# Shaping a minibinder against a CesT family chaperone

The starting design is an 87-residue minibinder with three helices. Its second helix lies across strands and a helix of the target, a CesT family type III secretion system chaperone from Spartinivicinus, while its first and third helices close in around that same target helix.

Target sequence: MVTLAALVDSLTKKLQISQWQISGDSTYQLDVDGSISLTLFTARQRVFIISAFGQLSDDLIDYPHQLARIYQLALLRASDYQDALITTDKKQMQLQRQLVLNGLTSDQFEAAISAQLNYADELLLIIQQSHSQKLTNSNVWFP

Starting binder: DEDEEEQKKKLKKFRKKQKKFLKKNKKAFKEFWGLDDDDDEDDEEAFLDEFDNESDAESAFLFLANNFNRLSDEQKDEFLEIIELLA

Here is the predicted structure of the unmutated complex.
Amino acid sequence: MVTLAALVDSLTKKLQISQWQISGDSTYQLDVDGSISLTLFTARQRVFIISAFGQLSDDLIDYPHQLARIYQLALLRASDYQDALITTDKKQMQLQRQLVLNGLTSDQFEAAISAQLNYADELLLIIQQSHSQKLTNSNVWFP
Amino acid sequence: DEDEEEQKKKLKKFRKKQKKFLKKNKKAFKEFWGLDDDDDEDDEEAFLDEFDNESDAESAFLFLANNFNRLSDEQKDEFLEIIELLA
Repeated sequence: MVTLAALVDSLTKKLQISQWQISGDSTYQLDVDGSISLTLFTARQRVFIISAFGQLSDDLIDYPHQLARIYQLALLRASDYQDALITTDKKQMQLQRQLVLNGLTSDQFEAAISAQLNYADELLLIIQQSHSQKLTNSNVWFP
Repeated sequence: DEDEEEQKKKLKKFRKKQKKFLKKNKKAFKEFWGLDDDDDEDDEEAFLDEFDNESDAESAFLFLANNFNRLSDEQKDEFLEIIELLA
């Protein structure tokens, strides 16, 4: 029977991950490049893969534009990704995926995590572009 | 200069239509979250109450965006009209 611990061990060796933060026996957490918090746990015979990232704007002008672009990306990627995209009360974004644990291979596990992180990176670019593009254009002559 | 009042009105209208769409299509949304495995009417009431919270409504609406291809043609059209309110 495949366990999350065995899947994480295989992933850790393959990707040379230095350290997971482990809460009890069942929850693994990793900070990805200071911008994405990856959390793994099991429940109901499934592995849950959760990436938390980003911060939507509190600015009344920027926030609806960020939402529009996020919805447009979500629609564009609806057939490419099987992750649920959610927001929290603190305007943080999360991507969540569940995989049936029985029969899950290390290759499938890694592929799912890689796909989720790629999607999270695309979403982060939208959030950063909405704020950074204005500031970058204003500060082009001050590197 | 800035249209904060106009953006507030757009966002308020968006949220109103978003919540209405979610309540109208609650069965489809439940299937996407896998809630139909539990035959519990109390869960259905709690599920509907979650849409009164903006974060929960937003997350549900984003989830439907990710599953857009599973919506009916009528649901797709209405979903897109609602998103265009943010434009």

All structures and binding effects here are computed predictions, not measurements. Each variant is built on, and compared with, the current lead, initially the starting design. Residues belong to the binder unless marked as the target's.

## Along the target's strands and helix

The first variant is D38->E + S55->A. Loop residue D38 has no steady contact, while S55, on helix 2, hydrogen-bonds to the backbone of target T87 and T88. Predicted affinity is about the same, so the current lead stays. A55 rests against target T88 and D89, suggesting that the serine's hydrogen bonds are dispensable.

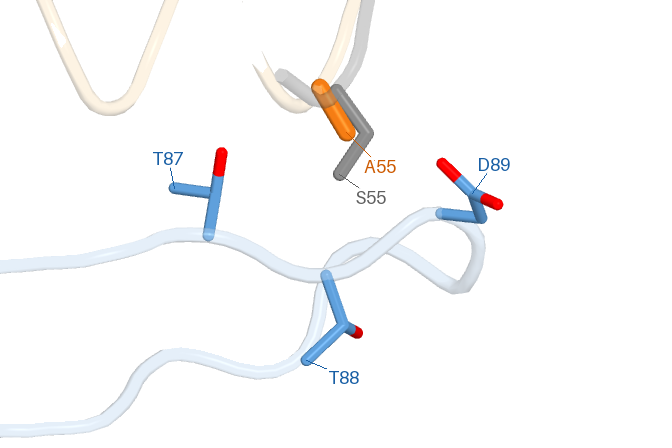
S55->A is shown by target T87, T88 and D89, with the old side chain gray, the new one orange and target residues blue. These views use one predicted model apiece and draw its polar contacts as dashes; some don't hold up in repeat predictions, and the text doesn't count them.

In N53->Y + F61->N + N66->R, the original N53 grazes target D89, F61 lies against target Y71, and N66 hydrogen-bonds to target D83 and Y119. Modelled affinity is sharply reduced, with no reliable bound arrangement. Lost aromatic packing and disrupted hydrogen bonds are both plausible causes.

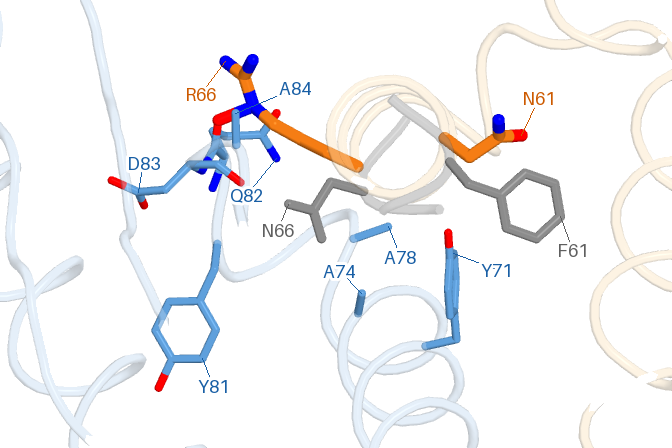
N66->R and F61->N appear with target Y71, A78 and D83.

F68->W + L86->I alters F68, which touches target L75, and helix 3's L86, which meets target P64, L67, A68 and Y71. The computed change is a decrease in binding. W68 keeps its partner, but I86 and E58 both lose target Y71, perhaps costing more than a new backbone hydrogen bond from I86 to target H65 repays.

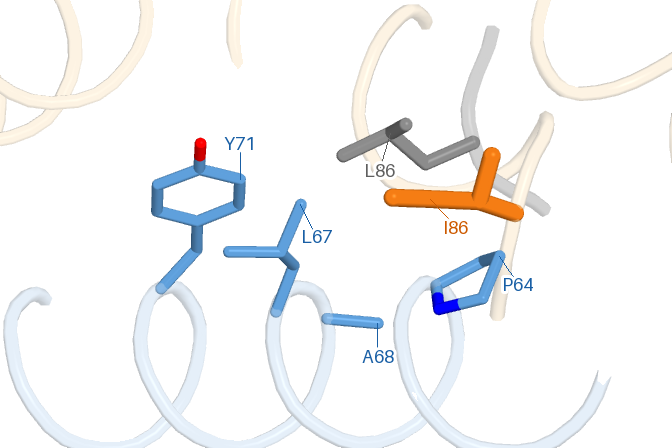
L86->I is shown among target P64, L67, A68 and Y71.

Next is L62->I + F63->L. L62 sits against target Y71 and L85, and F63 against target A84. The pair appears highly detrimental to predicted binding, leaving the binder's placement uncertain. Isoleucine branches close to the backbone, which may fit poorly here.

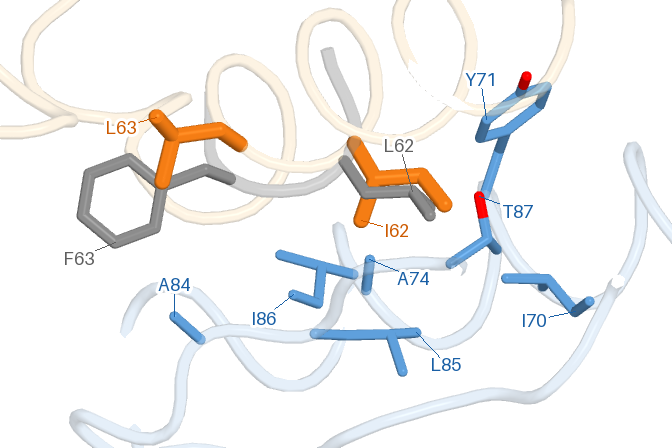
L62->I and F63->L appear beside target Y71, A84 and L85.

Q18->S + F61->Y + F63->W changes Q18, which hydrogen-bonds to target Y71, and the rings touching target Y71 and A84. The modelled grip loosens greatly, and no convincing complex emerges. Serine may be too short, or the enlarged rings may crowd the surface.

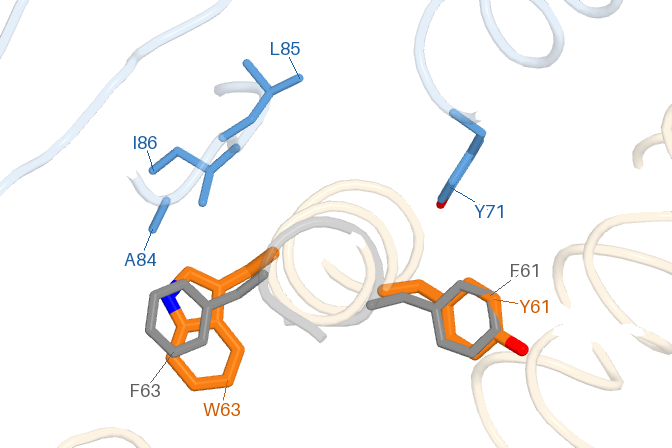
F63->W and F61->Y are drawn with target Y71, A84 and I86.

I83->V + L86->Y replaces helix 3 residues that both touch target Y71. Expected affinity is far lower, with no dependable contacts to inspect. Tyrosine may be too bulky for leucine's place against the target helix, although the smaller valine could also contribute.

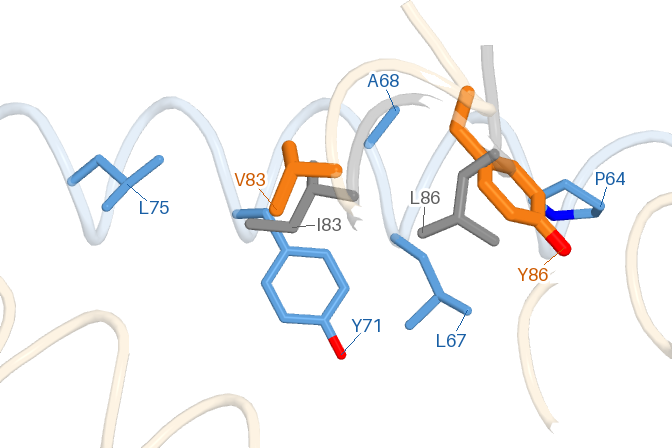
L86->Y and I83->V appear near target P64, A68 and Y71.

## Helix 1 and the middle of helix 2

In L11->Y + Q18->A + L80->D, the old L11 contacts target Y63, Q18 bonds to target Y71, and L80 brushes target L75. Predicted affinity is greatly reduced, and the binder finds no clear seat. Crowding at position 11 or a charge replacing hydrophobic L80 could be responsible.

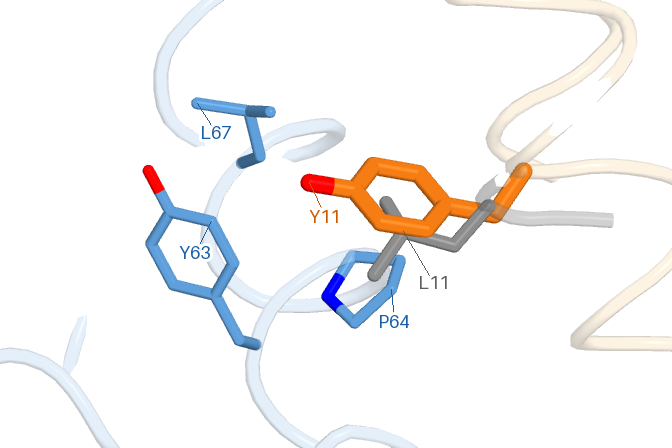
L11->Y is shown beside target Y63, P64 and L67.

Q7->N + S55->A + L62->F changes Q7, which skims the region around target L60, along with S55 by target T87 and L62 by target Y71 and L85. Computed binding increases, and this becomes the current lead. N7 hydrogen-bonds to the backbone of target L60, while F62 keeps leucine's partners and adds target L67, I70, T87 and M93. The ring probably fills this largely hydrophobic pocket better, though its contribution is not isolated.

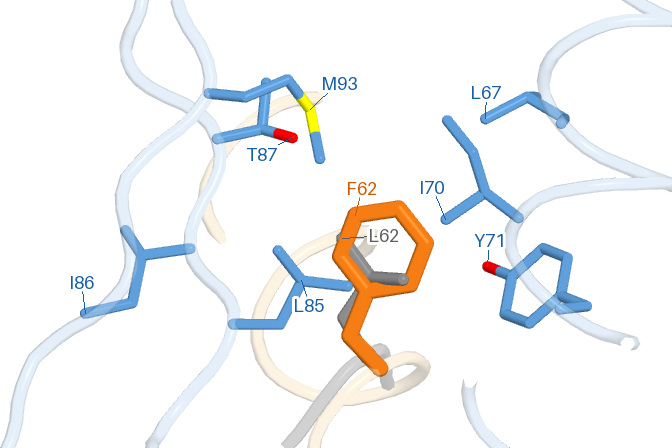
L62->F is drawn among target L67, I70, Y71, L85, T87 and M93.

N7->Y + A55->E + F62->V revisits those sites: the bond to target L60, the packing on target T87 through D89, and the pocket. The combination appears very harmful to modelled binding and gives no trustworthy complex. Valine may underfill the pocket, and glutamate may repel target D89.

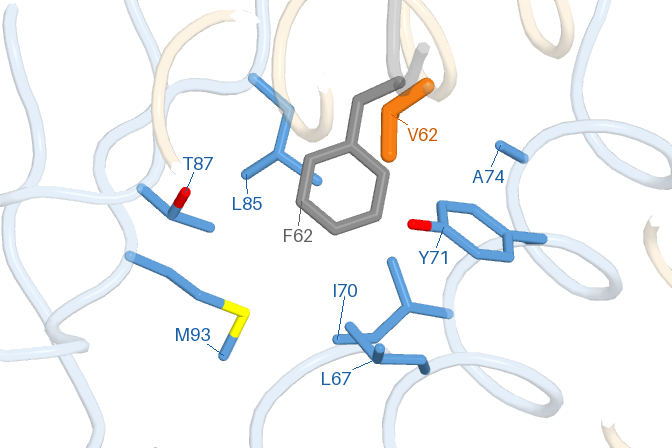
F62->V appears with target I70, Y71, L85 and M93.

For F63->V + A65->R + N67->A, the current lead has F63 without a steady partner, A65 against target L75, and N67 just reaching target Y81. The predicted grip loosens drastically, leaving the binding geometry unresolved. A long, charged arginine may not suit alanine's small hydrophobic spot.

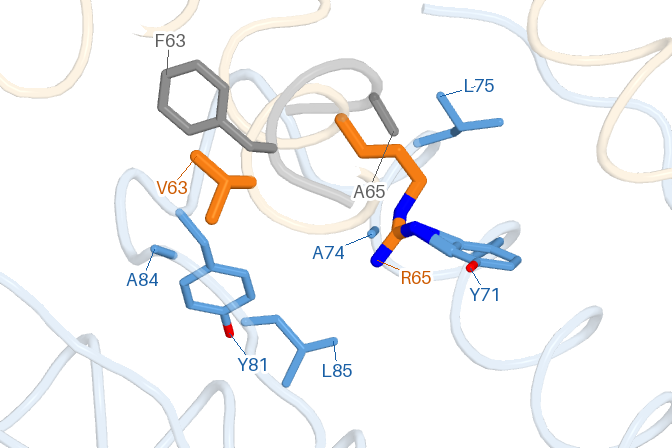
A65->R and F63->V are shown near target L75, Y81 and A84.

A55->S + F62->M restores serine beside target T87 and swaps the pocket's ring for a flexible chain. Computed affinity is lower. S55 regains its backbone partners, but M62 misses target L67 and I70. Since serine and alanine looked similar earlier, the lost ring is the likelier cause.

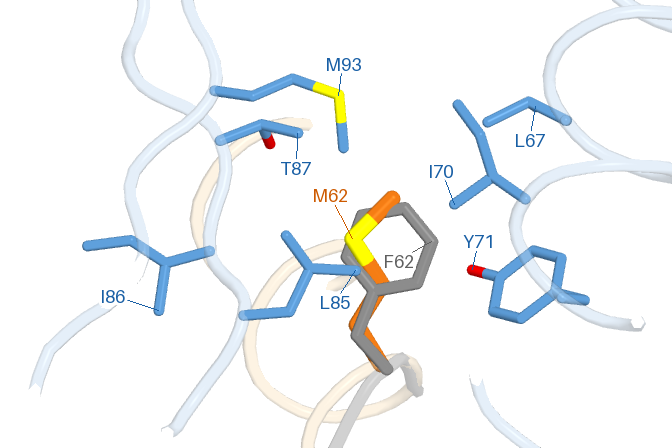
F62->M is drawn with target L67, I70, Y71 and M93.

In Q18->H + S59->D + N67->E, the outgoing Q18 and N67 only graze target Y71 and Y81, while S59 touches target I86 and bonds to the backbone of target T87. Expected affinity is much reduced. With no credible bound structure, contacts cannot identify the responsible mutation.

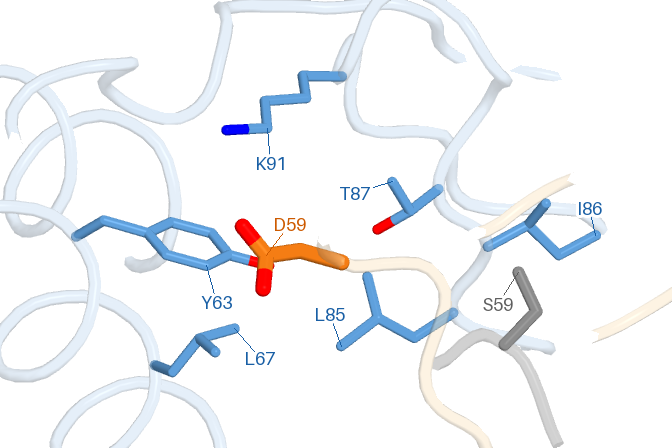
S59->D is laid onto the current lead's pose, near target L85, I86 and T87.

## Around target Y63 and Y71

D1->S + E58->L + F79->M changes the unengaged D1, plus E58 and F79, which both touch target Y71, the glutamate also hydrogen-bonding to it. The predicted change is an increase in binding, making this the current lead. L58 meets target L67 and T87 and bonds to target Y71 through its own backbone. S1 stays free, M79 brushes target L75, and Q18 and E54 gain hydrogen bonds to target Y71 and Y63, respectively. Removing a charge from the pocket's edge plausibly helps.

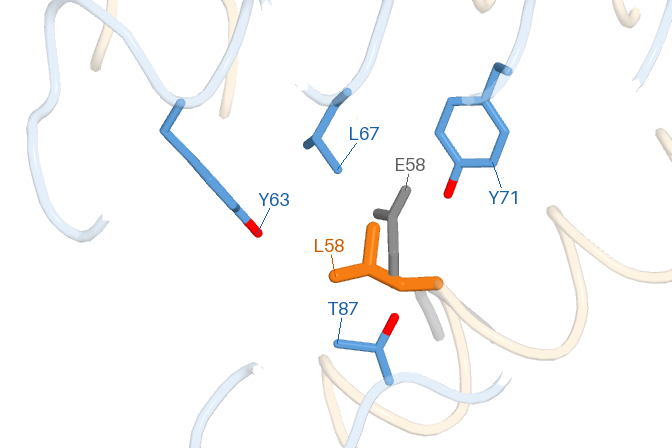
E58->L appears among target Y63, L67, Y71 and T87.

E54->K + F62->I replaces that new partner of target Y63 and the ring against target I70, Y71 and L85. It appears severely detrimental to computed binding, with no well-defined placement. This echoes the earlier variants with isoleucine or valine at 62, though the charge reversal may also matter.

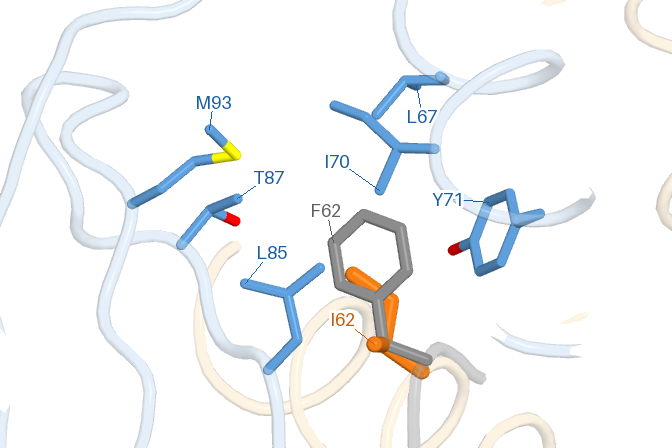
F62->I is shown beside target I70, Y71 and L85.

K8->R + F61->M alters contacts with target L60 and Y71, respectively. The modelled grip tightens, and both mutations join the current lead. R8 makes only glancing contact, M61 retains target Y71, A55 and F62 regain target T87, and A65 meets target L75. Flexible methionine may let helix 2 settle more closely.

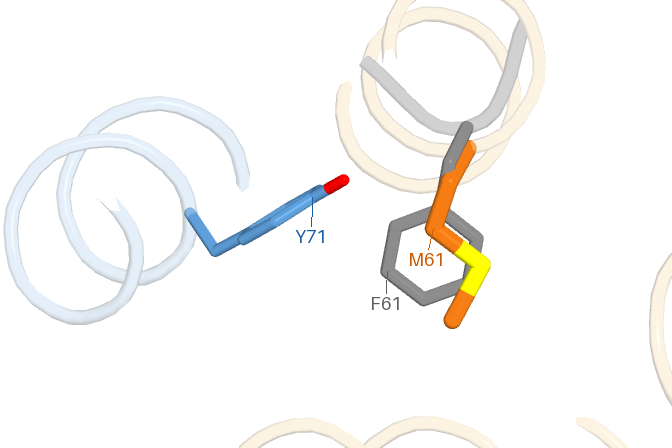
F61->M is drawn against target Y71.

## The strand edge and the target's tail

In F47->P + L58->F + S59->D, the old F47 touches target P143, L58 meets target L67 and T87, and S59 contacts target I86, T87 and W141. Predicted affinity is about the same, so the current lead stays. F58 reaches into the pocket and D59 hydrogen-bonds to target T87, but P47 has no steady contact and F62 loses target Y71 and T87. Gains and losses may cancel.

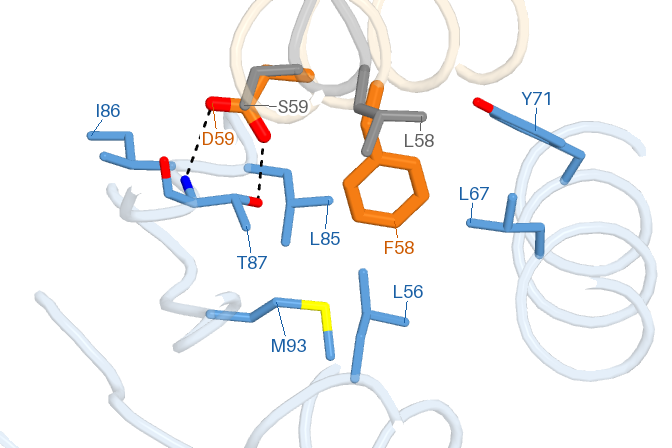
L58->F and S59->D appear with target L67, Y71, I86, T87 and M93.

D56->F + A60->L + F62->H changes D56, hydrogen-bonded to target W141, A60, which skims the same residue, and F62 in the pocket. Computed affinity is heavily reduced, without a reliable complex. Histidine may be too polar for the pocket, and phenylalanine cannot replace aspartate's hydrogen bond.

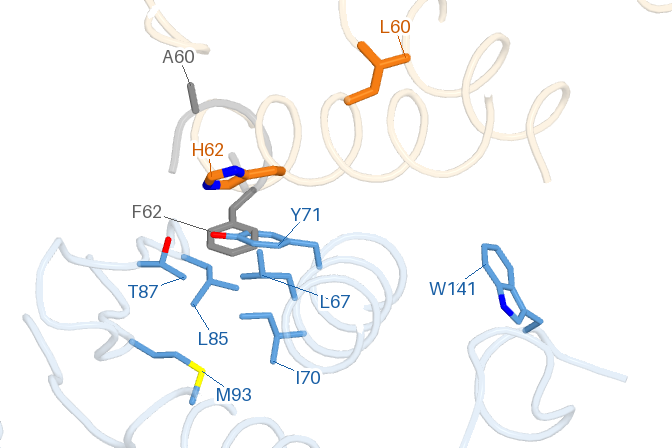
F62->H and A60->L are shown with target Y71, L85 and W141.

L11->I + A55->L changes L11, against target Y63 and P64, and A55, against target T87 through D89. Predicted binding decreases. I11 keeps its partners, but L55 trades target T88 and D89 for target K91, and N53 loses its bond to target D89. Leucine is probably too large here.

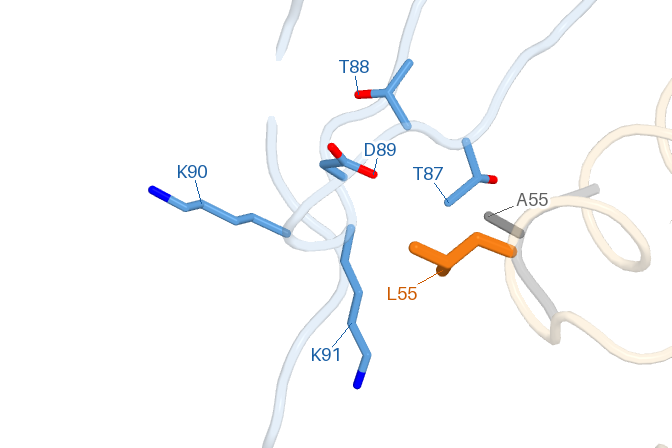
A55->L is drawn beside target T87, T88, D89 and K91.

## The whole interface

The best design carries D1->S + Q7->N + K8->R + S55->A + E58->L + F61->M + L62->F + F79->M and is predicted to bind far better than the start.

Final binder: SEDEEENRKKLKKFRKKQKKFLKKNKKAFKEFWGLDDDDDEDDEEAFLDEFDNEADALSAMFFLANNFNRLSDEQKDEMLEIIELLA

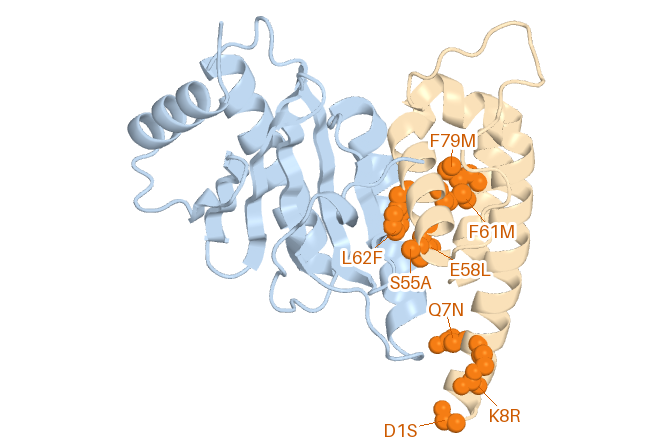
The final complex shows the target in pale blue and the binder in pale orange, with mutated side chains as orange spheres.

The predictions favor a hydrophobic center on helix 2: phenylalanine at 62 among target I70, Y71, L85 and M93, supported by leucine at 58 and methionine at 61. F14, I83 and L86 complete the packing around target Y71. Small residues suit 55 and probably 65. Around this center, N7, Q18, E54, D56, S59 and N66 supply hydrogen bonds, although 59 can accept aspartate in some company.

Because mutations came in groups, individual warnings remain inferences. The predictions disfavor smaller or polar replacements for F62, bulk or charge at 55 and 65, and isoleucine or tyrosine in place of L86.